# Nanobody recognition of a Pseudomonas RelE/StbE toxin

The target is an addiction module toxin of the RelE/StbE family from Pseudomonas.

Target sequence: MPLEWSDQALDDLADIIDYVEQHNSNASVALQHKVGAATQRLSSIPYSYRSGRVPGTREMVVNSNYLLVYRVNGRIRILTLVHTRQQYPRNS

Starting nanobody, numbered sequentially along the chain: QLQLVESGGGLVQAGGSMRLSCAASGTNEFLSRGWHRQAPGKQRELVAKILRRRTYIDDSVKGRFTISRDNTKNTVYLQMNSLKVEDTAVYYCAAWNLLFGDLQYWGQGTQVTVSS

Modelled complex:
Amino acid sequence: MPLEWSDQALDDLADIIDYVEQHNSNASVALQHKVGAATQRLSSIPYSYRSGRVPGTREMVVNSNYLLVYRVNGRIRILTLVHTRQQYPRNS
Amino acid sequence: QLQLVESGGGLVQAGGSMRLSCAASGTNEFLSRGWHRQAPGKQRELVAKILRRRTYIDDSVKGRFTISRDNTKNTVYLQMNSLKVEDTAVYYCAAWNLLFGDLQYWGQGTQVTVSS
């Protein structure tokens, strides 16, 4: 199934990777690999992960600290990445 | 393979300005671009980076340096104003992928020398 990233999700990824890099370069690299691997699995089995907090979305655990939030509608759209303890949804 | 070609370095007086350019052979939406510098006897440090519409400028140069991108030329610029002697370093253009991110690409480096 085709997979795409929203602008928000790309910005979130960039922010998260930058934050983690400032604390631990090895952890940053590991997180990047886990995100890449997660999107590959998601393209294969888009309905296998739980319903998200927002109706019409699903959530996939990337690691103990981060979740991918996505939608499936003929294609997979990554909507945002959030920290597992972060308030979500965010205020508009 | 991604190739990065730097230009624009040289000698400049303190208080002066200089623009560095980094042309790339190709880009994609996951590719972050940036500039690092390495002064004699120091470790290489990040100066600025750009991805999409987001930019980062290191605090040591904030207000003096600006990073920008021309997508039609696949080129990233570092505009350096109000240059100080401590800005003297070899400046390296860099690119890295946000996914599978151990893969980093570096330019050859260009010397910037700021004289008092």

Every structure and every judgment of binding here comes from calculation rather than experiment.

## Asp102 to Glu

The first design changes Asp102 to Glu in the nanobody's CDR3, and the calculation has no clear preference. Aspartate only grazes the target's Val29 and His33, whereas the longer glutamate rests against His33 and hydrogen-bonds to it. The closer contact brings no predicted advantage, so the starting sequence remains the running best.

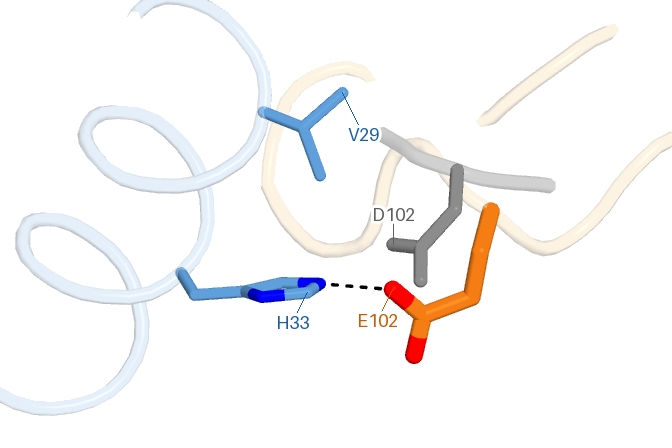
Asp102 to Glu, with the old side chain in gray, the new one in orange, and target residues Val29 and His33 in blue. The close-ups each come from a single predicted structure, whose polar contacts are dashed; the text counts only contacts that most of the models share.

## Gly101 to Lys

Changing Gly101 to Lys in CDR3 is also neutral. The glycine backbone hydrogen-bonds to target Gln32, while lysine instead lies against target Val29. One contact may simply offset the other, and glycine stays.

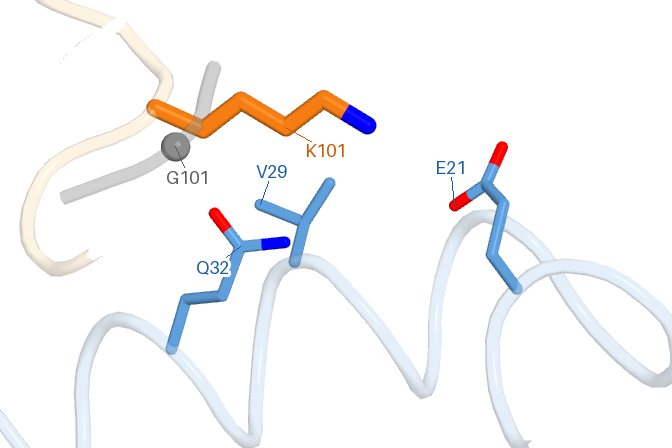
Gly101 to Lys, with target Glu21, Val29 and Gln32.

## Phe30 to Leu, Asn97 to Tyr and Leu99 to His

A design combining Phe30 to Leu in CDR1 with Asn97 to Tyr and Leu99 to His in CDR3 is disfavored by the calculation and set aside. In the running best, Phe30 covers target Trp5 and Leu10, Asn97 brushes target Gln32, and Leu99 sits against target Val35 and Gly36. The variant cannot be placed reliably, so its contacts are unknown. Polar histidine may suit the nonpolar patch less well than leucine, but no single substitution can be blamed.

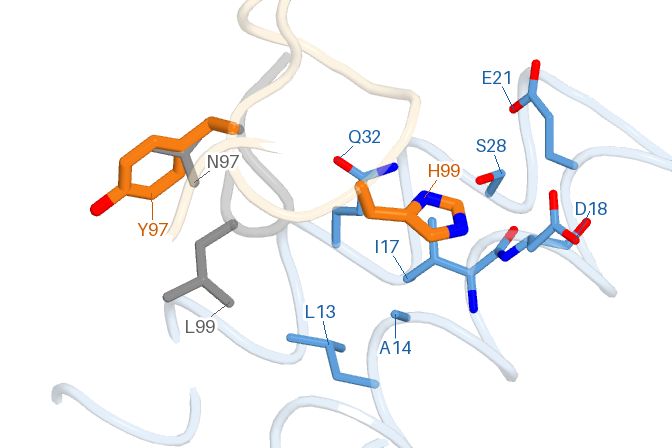
Leu99 to His and Asn97 to Tyr, laid onto the earlier design's pose, with target residues including Leu13, Ile17 and Gln32.

## Gly101 to Ser

With Gly101 to Ser, the nanobody comes out level with the running best. Serine gives up the backbone hydrogen bond to target Gln32 and only skims that residue and His33, which suggests that the bond contributes little. The substitution is not kept.

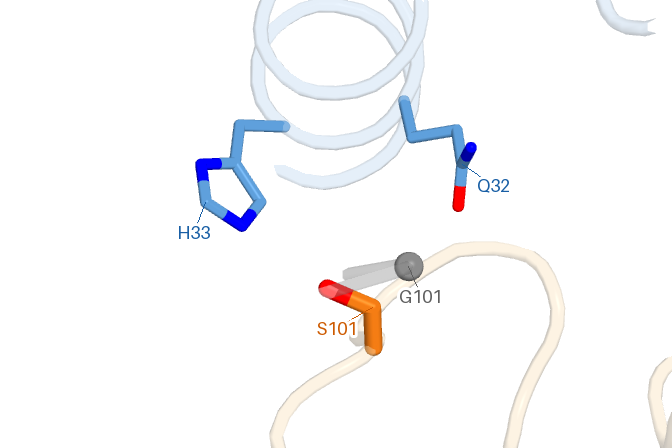
Gly101 to Ser beside target Gln32 and His33.

## Phe30 to Tyr

The calculation is indifferent to Phe30 to Tyr in CDR1. Tyrosine makes no lasting contact where phenylalanine meets target Trp5 and Leu10, and the bond from binder Gly101 to target Gln32 also disappears. The contacts do not explain why these losses cost nothing. Phe30 stays in the running best.

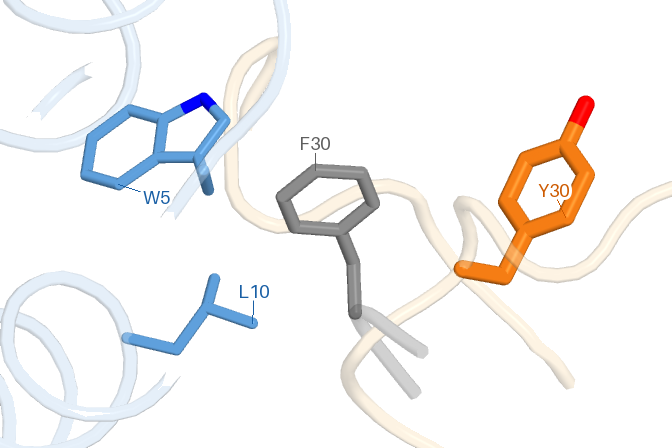
Phe30 to Tyr, with target Trp5 and Leu10.

## Phe30 to Leu and Arg53 to Ser

Pairing Phe30 to Leu in CDR1 with Arg53 to Ser in CDR2 leaves the assessment about the same. The pair removes the ring that lies on target Trp5 and Leu10 and the charge that forms a salt bridge with target Asp11. Because the variant's position on the target is uncertain, what replaces those contacts is unknown. Neither substitution is carried forward.

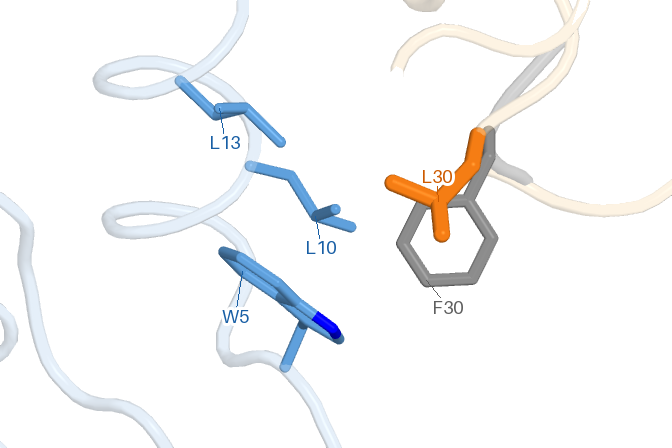
Phe30 to Leu, with target Trp5, Leu10 and Leu13.

## Leu51 to Phe

Leu51 to Phe in CDR2 is favored by the calculation and gives a new running best. Both side chains rest on Ala14 in a target helix, where the small alanine plausibly leaves room for a broad ring. Neighboring binder residues also gain packing, Arg52 against target Asp7 and Arg54 against Ala14, so the benefit may come partly from how the whole loop settles.

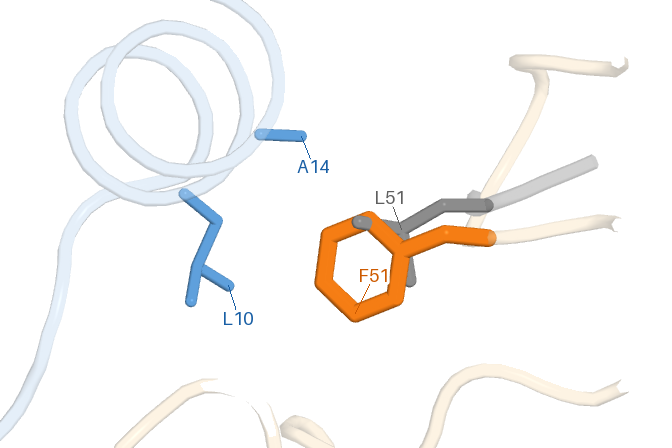
Leu51 to Phe beside target Leu10 and Ala14.

## Phe51 to Glu

At the same position, Phe51 to Glu is strongly disfavored, and phenylalanine is retained. The ring that covers target Ala14 is gone, and no dependable arrangement of the complex emerges. A likely reason is that a carboxylate matches alanine's methyl group poorly and brings negative charge toward a helix already rich in aspartates.

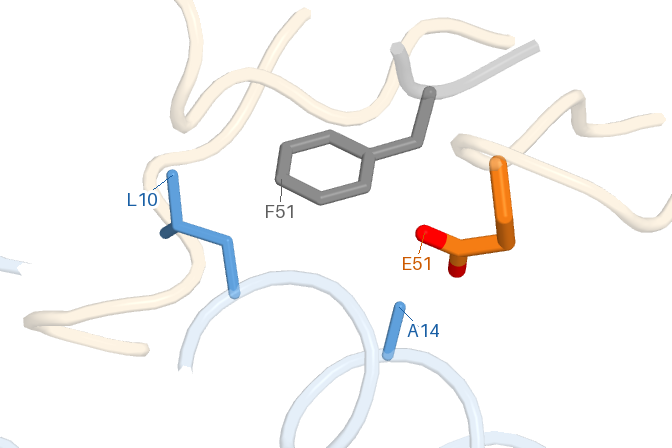
Phe51 to Glu, with target Leu10 and Ala14.

## Phe100 to Asn and Gly101 to Pro

Two CDR3 substitutions, Phe100 to Asn and Gly101 to Pro, are together favored by the calculation, and both join the running best. Phenylalanine's contact with target Gly36 gives way to asparagine's light touch on His33. Gly101 by now only grazes the target, whereas proline sits against its Gln32 and His33. Proline may add contact surface while restraining the loop, although its effect cannot be separated from asparagine's.

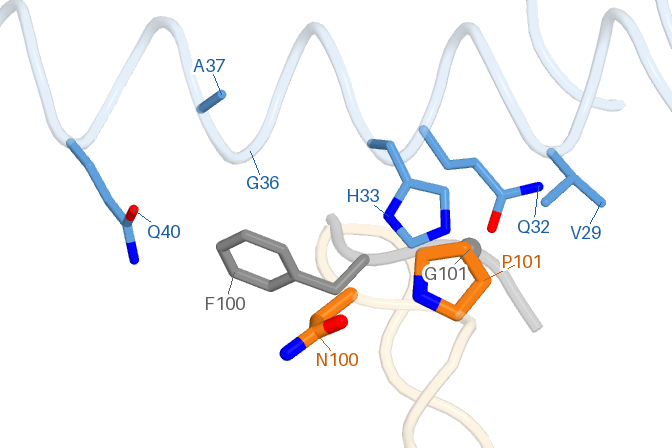
Gly101 to Pro and Phe100 to Asn, with target residues including Gln32, His33 and Gly36.

## Leu98 to Val

Shortening Leu98 to Val in CDR3 is favored, and the substitution is kept. Leucine touches target Leu13 and Ile17, while valine retains only Ile17. In CDR2, Arg52 gains packing against target Ala14 and Arg54 against target Asp18, as Lys49 loses its salt bridge to that aspartate. The smaller side chain may let the nanobody seat itself differently along the helix.

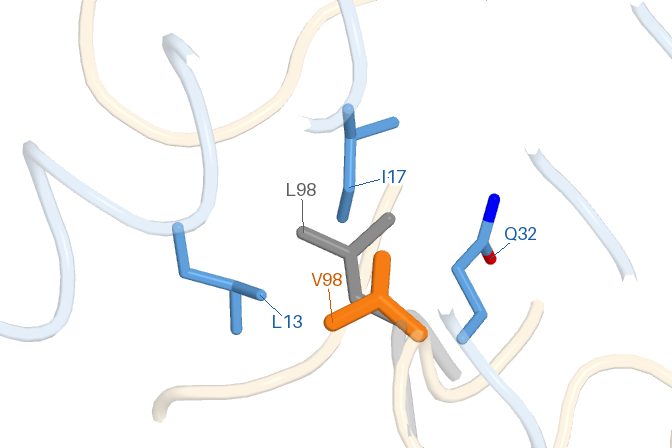
Leu98 to Val, with target Leu13, Ile17 and Gln32.

## Glu29 to Pro, Phe30 to Leu and Arg33 to Tyr

This design changes Glu29 to Pro, Phe30 to Leu and Arg33 to Tyr, all in CDR1; the calculation favors it, and it becomes the running best. Proline has less contact with target Leu10 than glutamate does, and Leu30 preserves the packing against target Trp5 and Leu10. Binder position 33 has no persistent partner before or after, while binder Asp102 loses its packing against target His33. These contacts do not account for the gain, which belongs to the substitutions as a group.

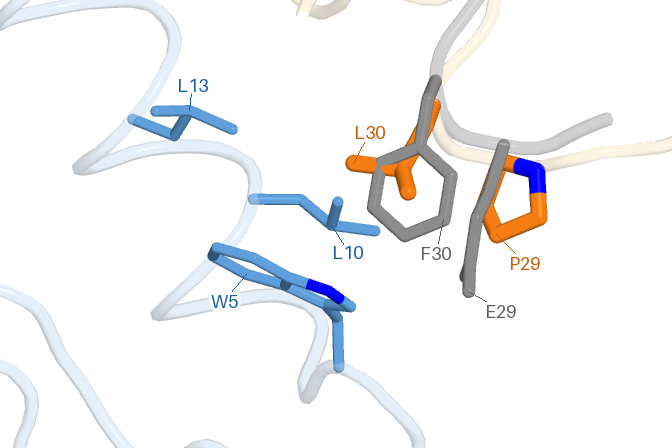
Phe30 to Leu and Glu29 to Pro, with target Trp5, Leu10 and Leu13.

## Leu30 to Val and Arg54 to Tyr

Leu30 to Val in CDR1, together with Arg54 to Tyr in CDR2, is disfavored and dropped. Valine reaches target Trp5 but no longer Leu10. Tyrosine lies along target Ala14, Ile17 and Asp18 and hydrogen-bonds to Glu21, and binder Phe51 gains contact with Ile17, but arginine's salt bridges to target Asp15 and Asp18 vanish. The missing charge, the shorter reach at position 30, or both may outweigh the new contacts.

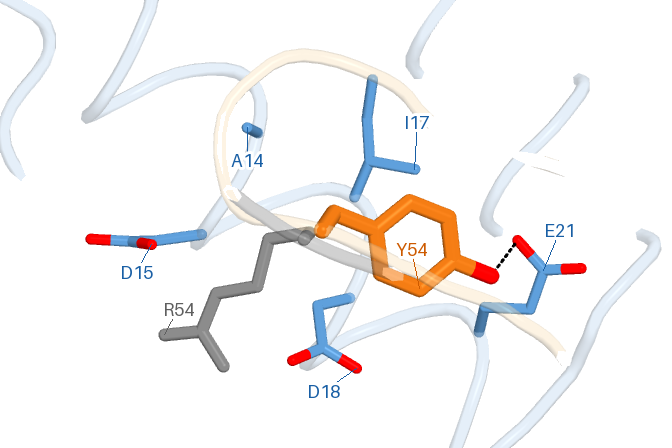
Arg54 to Tyr, with target Ala14, Asp15, Ile17, Asp18 and Glu21.

## Arg54 to Trp, Val98 to Asn and Asp102 to Tyr

When the nanobody takes Arg54 to Trp, Val98 to Asn and Asp102 to Tyr, the calculation disfavors the result, and the running best stands. Tryptophan touches and hydrogen-bonds to target Asp18 but cannot replace the salt bridges to Asp15 and Asp18. Asparagine puts a polar amide by target Ile17, and tyrosine exchanges a hydrogen bond to target His33 for packing. Each position stays in contact, so a poorer chemical match at any of them could be responsible.

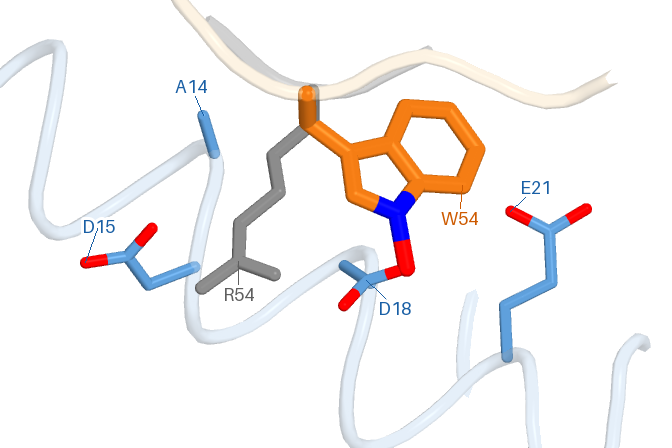
Arg54 to Trp, with target Ala14, Asp15, Asp18 and Glu21.

## Arg53 to Ala and Arg54 to Lys

In CDR2, Arg53 to Ala with Arg54 to Lys makes no appreciable difference, and neither is adopted. Alanine loses arginine's packing against target Asp11 and its salt bridge to Asp15. Lysine reproduces the contacts of Arg54, including the bridges to target Asp15 and Asp18. Position 53 may be dispensable because Asp15 still has a positive partner.

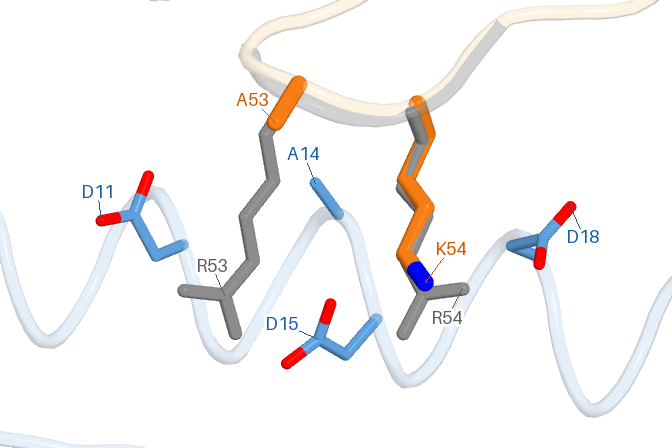
Arg54 to Lys and Arg53 to Ala, with target Asp11, Ala14, Asp15 and Asp18.

## Phe51 to Tyr and Arg53 to Leu

The CDR2 combination of Phe51 to Tyr and Arg53 to Leu is disfavored by the calculation and discarded. Phenylalanine now touches target Leu13 and Ala14, but tyrosine keeps only Ala14, and leucine holds none of arginine's contacts. Binder Arg52 also loses its salt bridge to target Asp7, and Arg54 its packing against target Asp15. Since other designs tolerate losing Arg53, the added hydroxyl is a plausible cause, though leucine is not excluded.

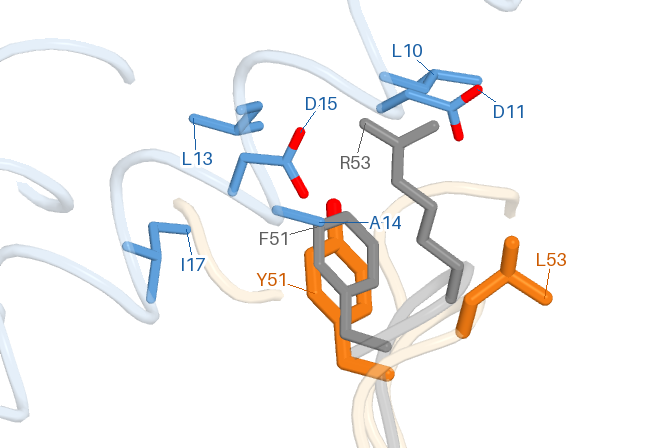
Phe51 to Tyr and Arg53 to Leu, with target residues including Asp11, Leu13, Ala14 and Asp15.

## Arg52 to Tyr, Leu99 to Ile and Pro101 to Asn

A nanobody carrying Arg52 to Tyr, Leu99 to Ile and Pro101 to Asn is strongly disfavored, leaving the running best unchanged. Tyrosine meets target Leu10 and Asp11 and hydrogen-bonds to the Asp7 backbone, but forfeits arginine's salt bridges to both aspartates. Isoleucine keeps target Val35 and Gly36 but loses Trp5, and asparagine replaces proline's packing with a hydrogen bond to target His33.

Elsewhere, binder Leu30 parts from target Leu10, and binder Arg53 from target Asp11 and Asp15. Lost charge pairing and looser packing may both contribute.

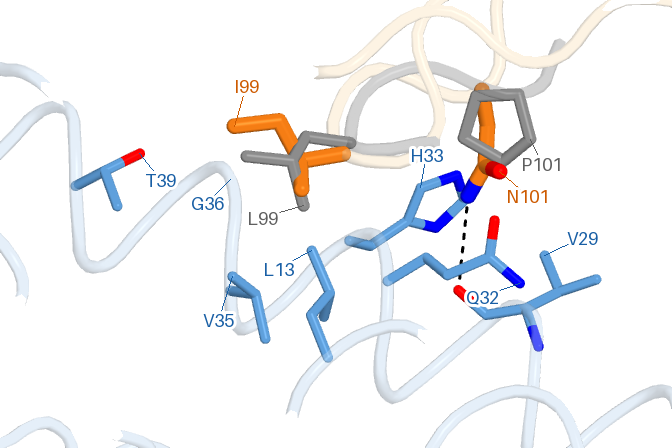
Leu99 to Ile and Pro101 to Asn, with target residues including Gln32, His33, Val35 and Gly36.

## Arg54 to Lys

On its own, Arg54 to Lys is neither favored nor disfavored, so the binder keeps arginine. Lysine makes the same salt bridges to target Asp15 and Asp18 and still rests on Ala14, suggesting that either long, positive side chain serves. Binder Arg53 gains a bridge to target Asp11 without predicted benefit.

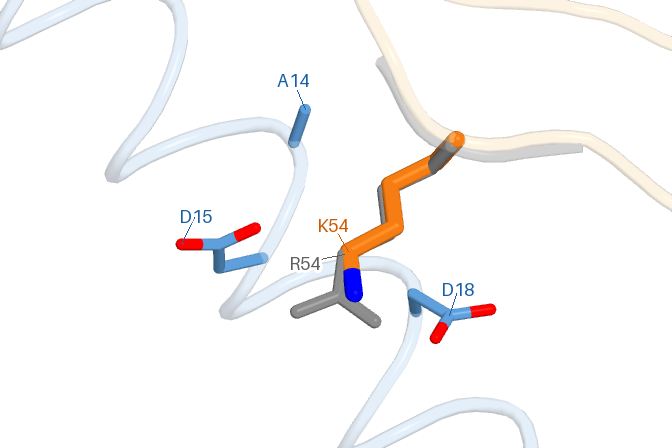
Arg54 to Lys beside target Ala14, Asp15 and Asp18.

## The final design

The best design overall carries Glu29 to Pro, Phe30 to Leu, Arg33 to Tyr, Leu51 to Phe, Leu98 to Val, Phe100 to Asn and Gly101 to Pro. It is strongly favored over the start, and its interface is predicted with confidence.

Final sequence: QLQLVESGGGLVQAGGSMRLSCAASGTNPLLSYGWHRQAPGKQRELVAKIFRRRTYIDDSVKGRFTISRDNTKNTVYLQMNSLKVEDTAVYYCAAWNVLNPDLQYWGQGTQVTVSS

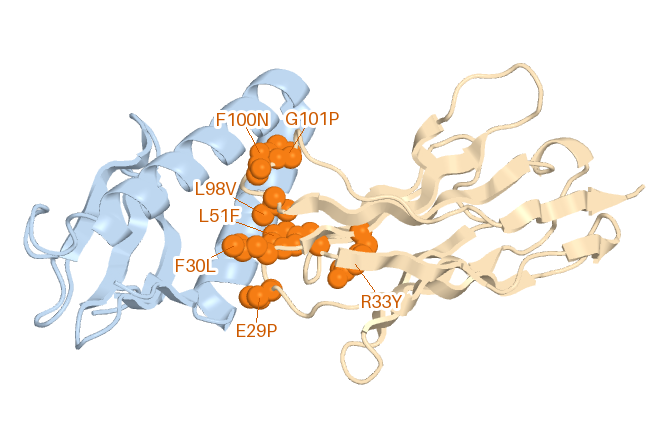
The whole final complex, with the target in pale blue, the binder in pale orange, and side chains that differ from the start as orange spheres.

## What this target wants from a binder

The predictions favor a positive CDR2 facing the target's acidic helix. Binder Arg52 pairs with target Asp7 and Asp11, Arg or Lys at position 54 with Asp15 and Asp18, and Lys49 with Glu21. The charge at position 53 appears optional.

Around these charges, the calculation prefers nonpolar side chains of suitable size: binder Phe51 on target Leu13 and Ala14, and the compact Val98 on Ile17. The favored design also places binder Leu30 on target Trp5 and Leu10, Leu99 on Trp5, Val35 and Gly36, and Pro101 on Gln32 and His33, although their individual contributions are not isolated.

The predictions argue most directly against glutamate at position 51. Combined substitutions also counsel against tyrosine there, aromatic replacements for Arg52 or Arg54, and polar residues at 98 or 99. An added hydrogen bond alone is no assurance of better predicted binding.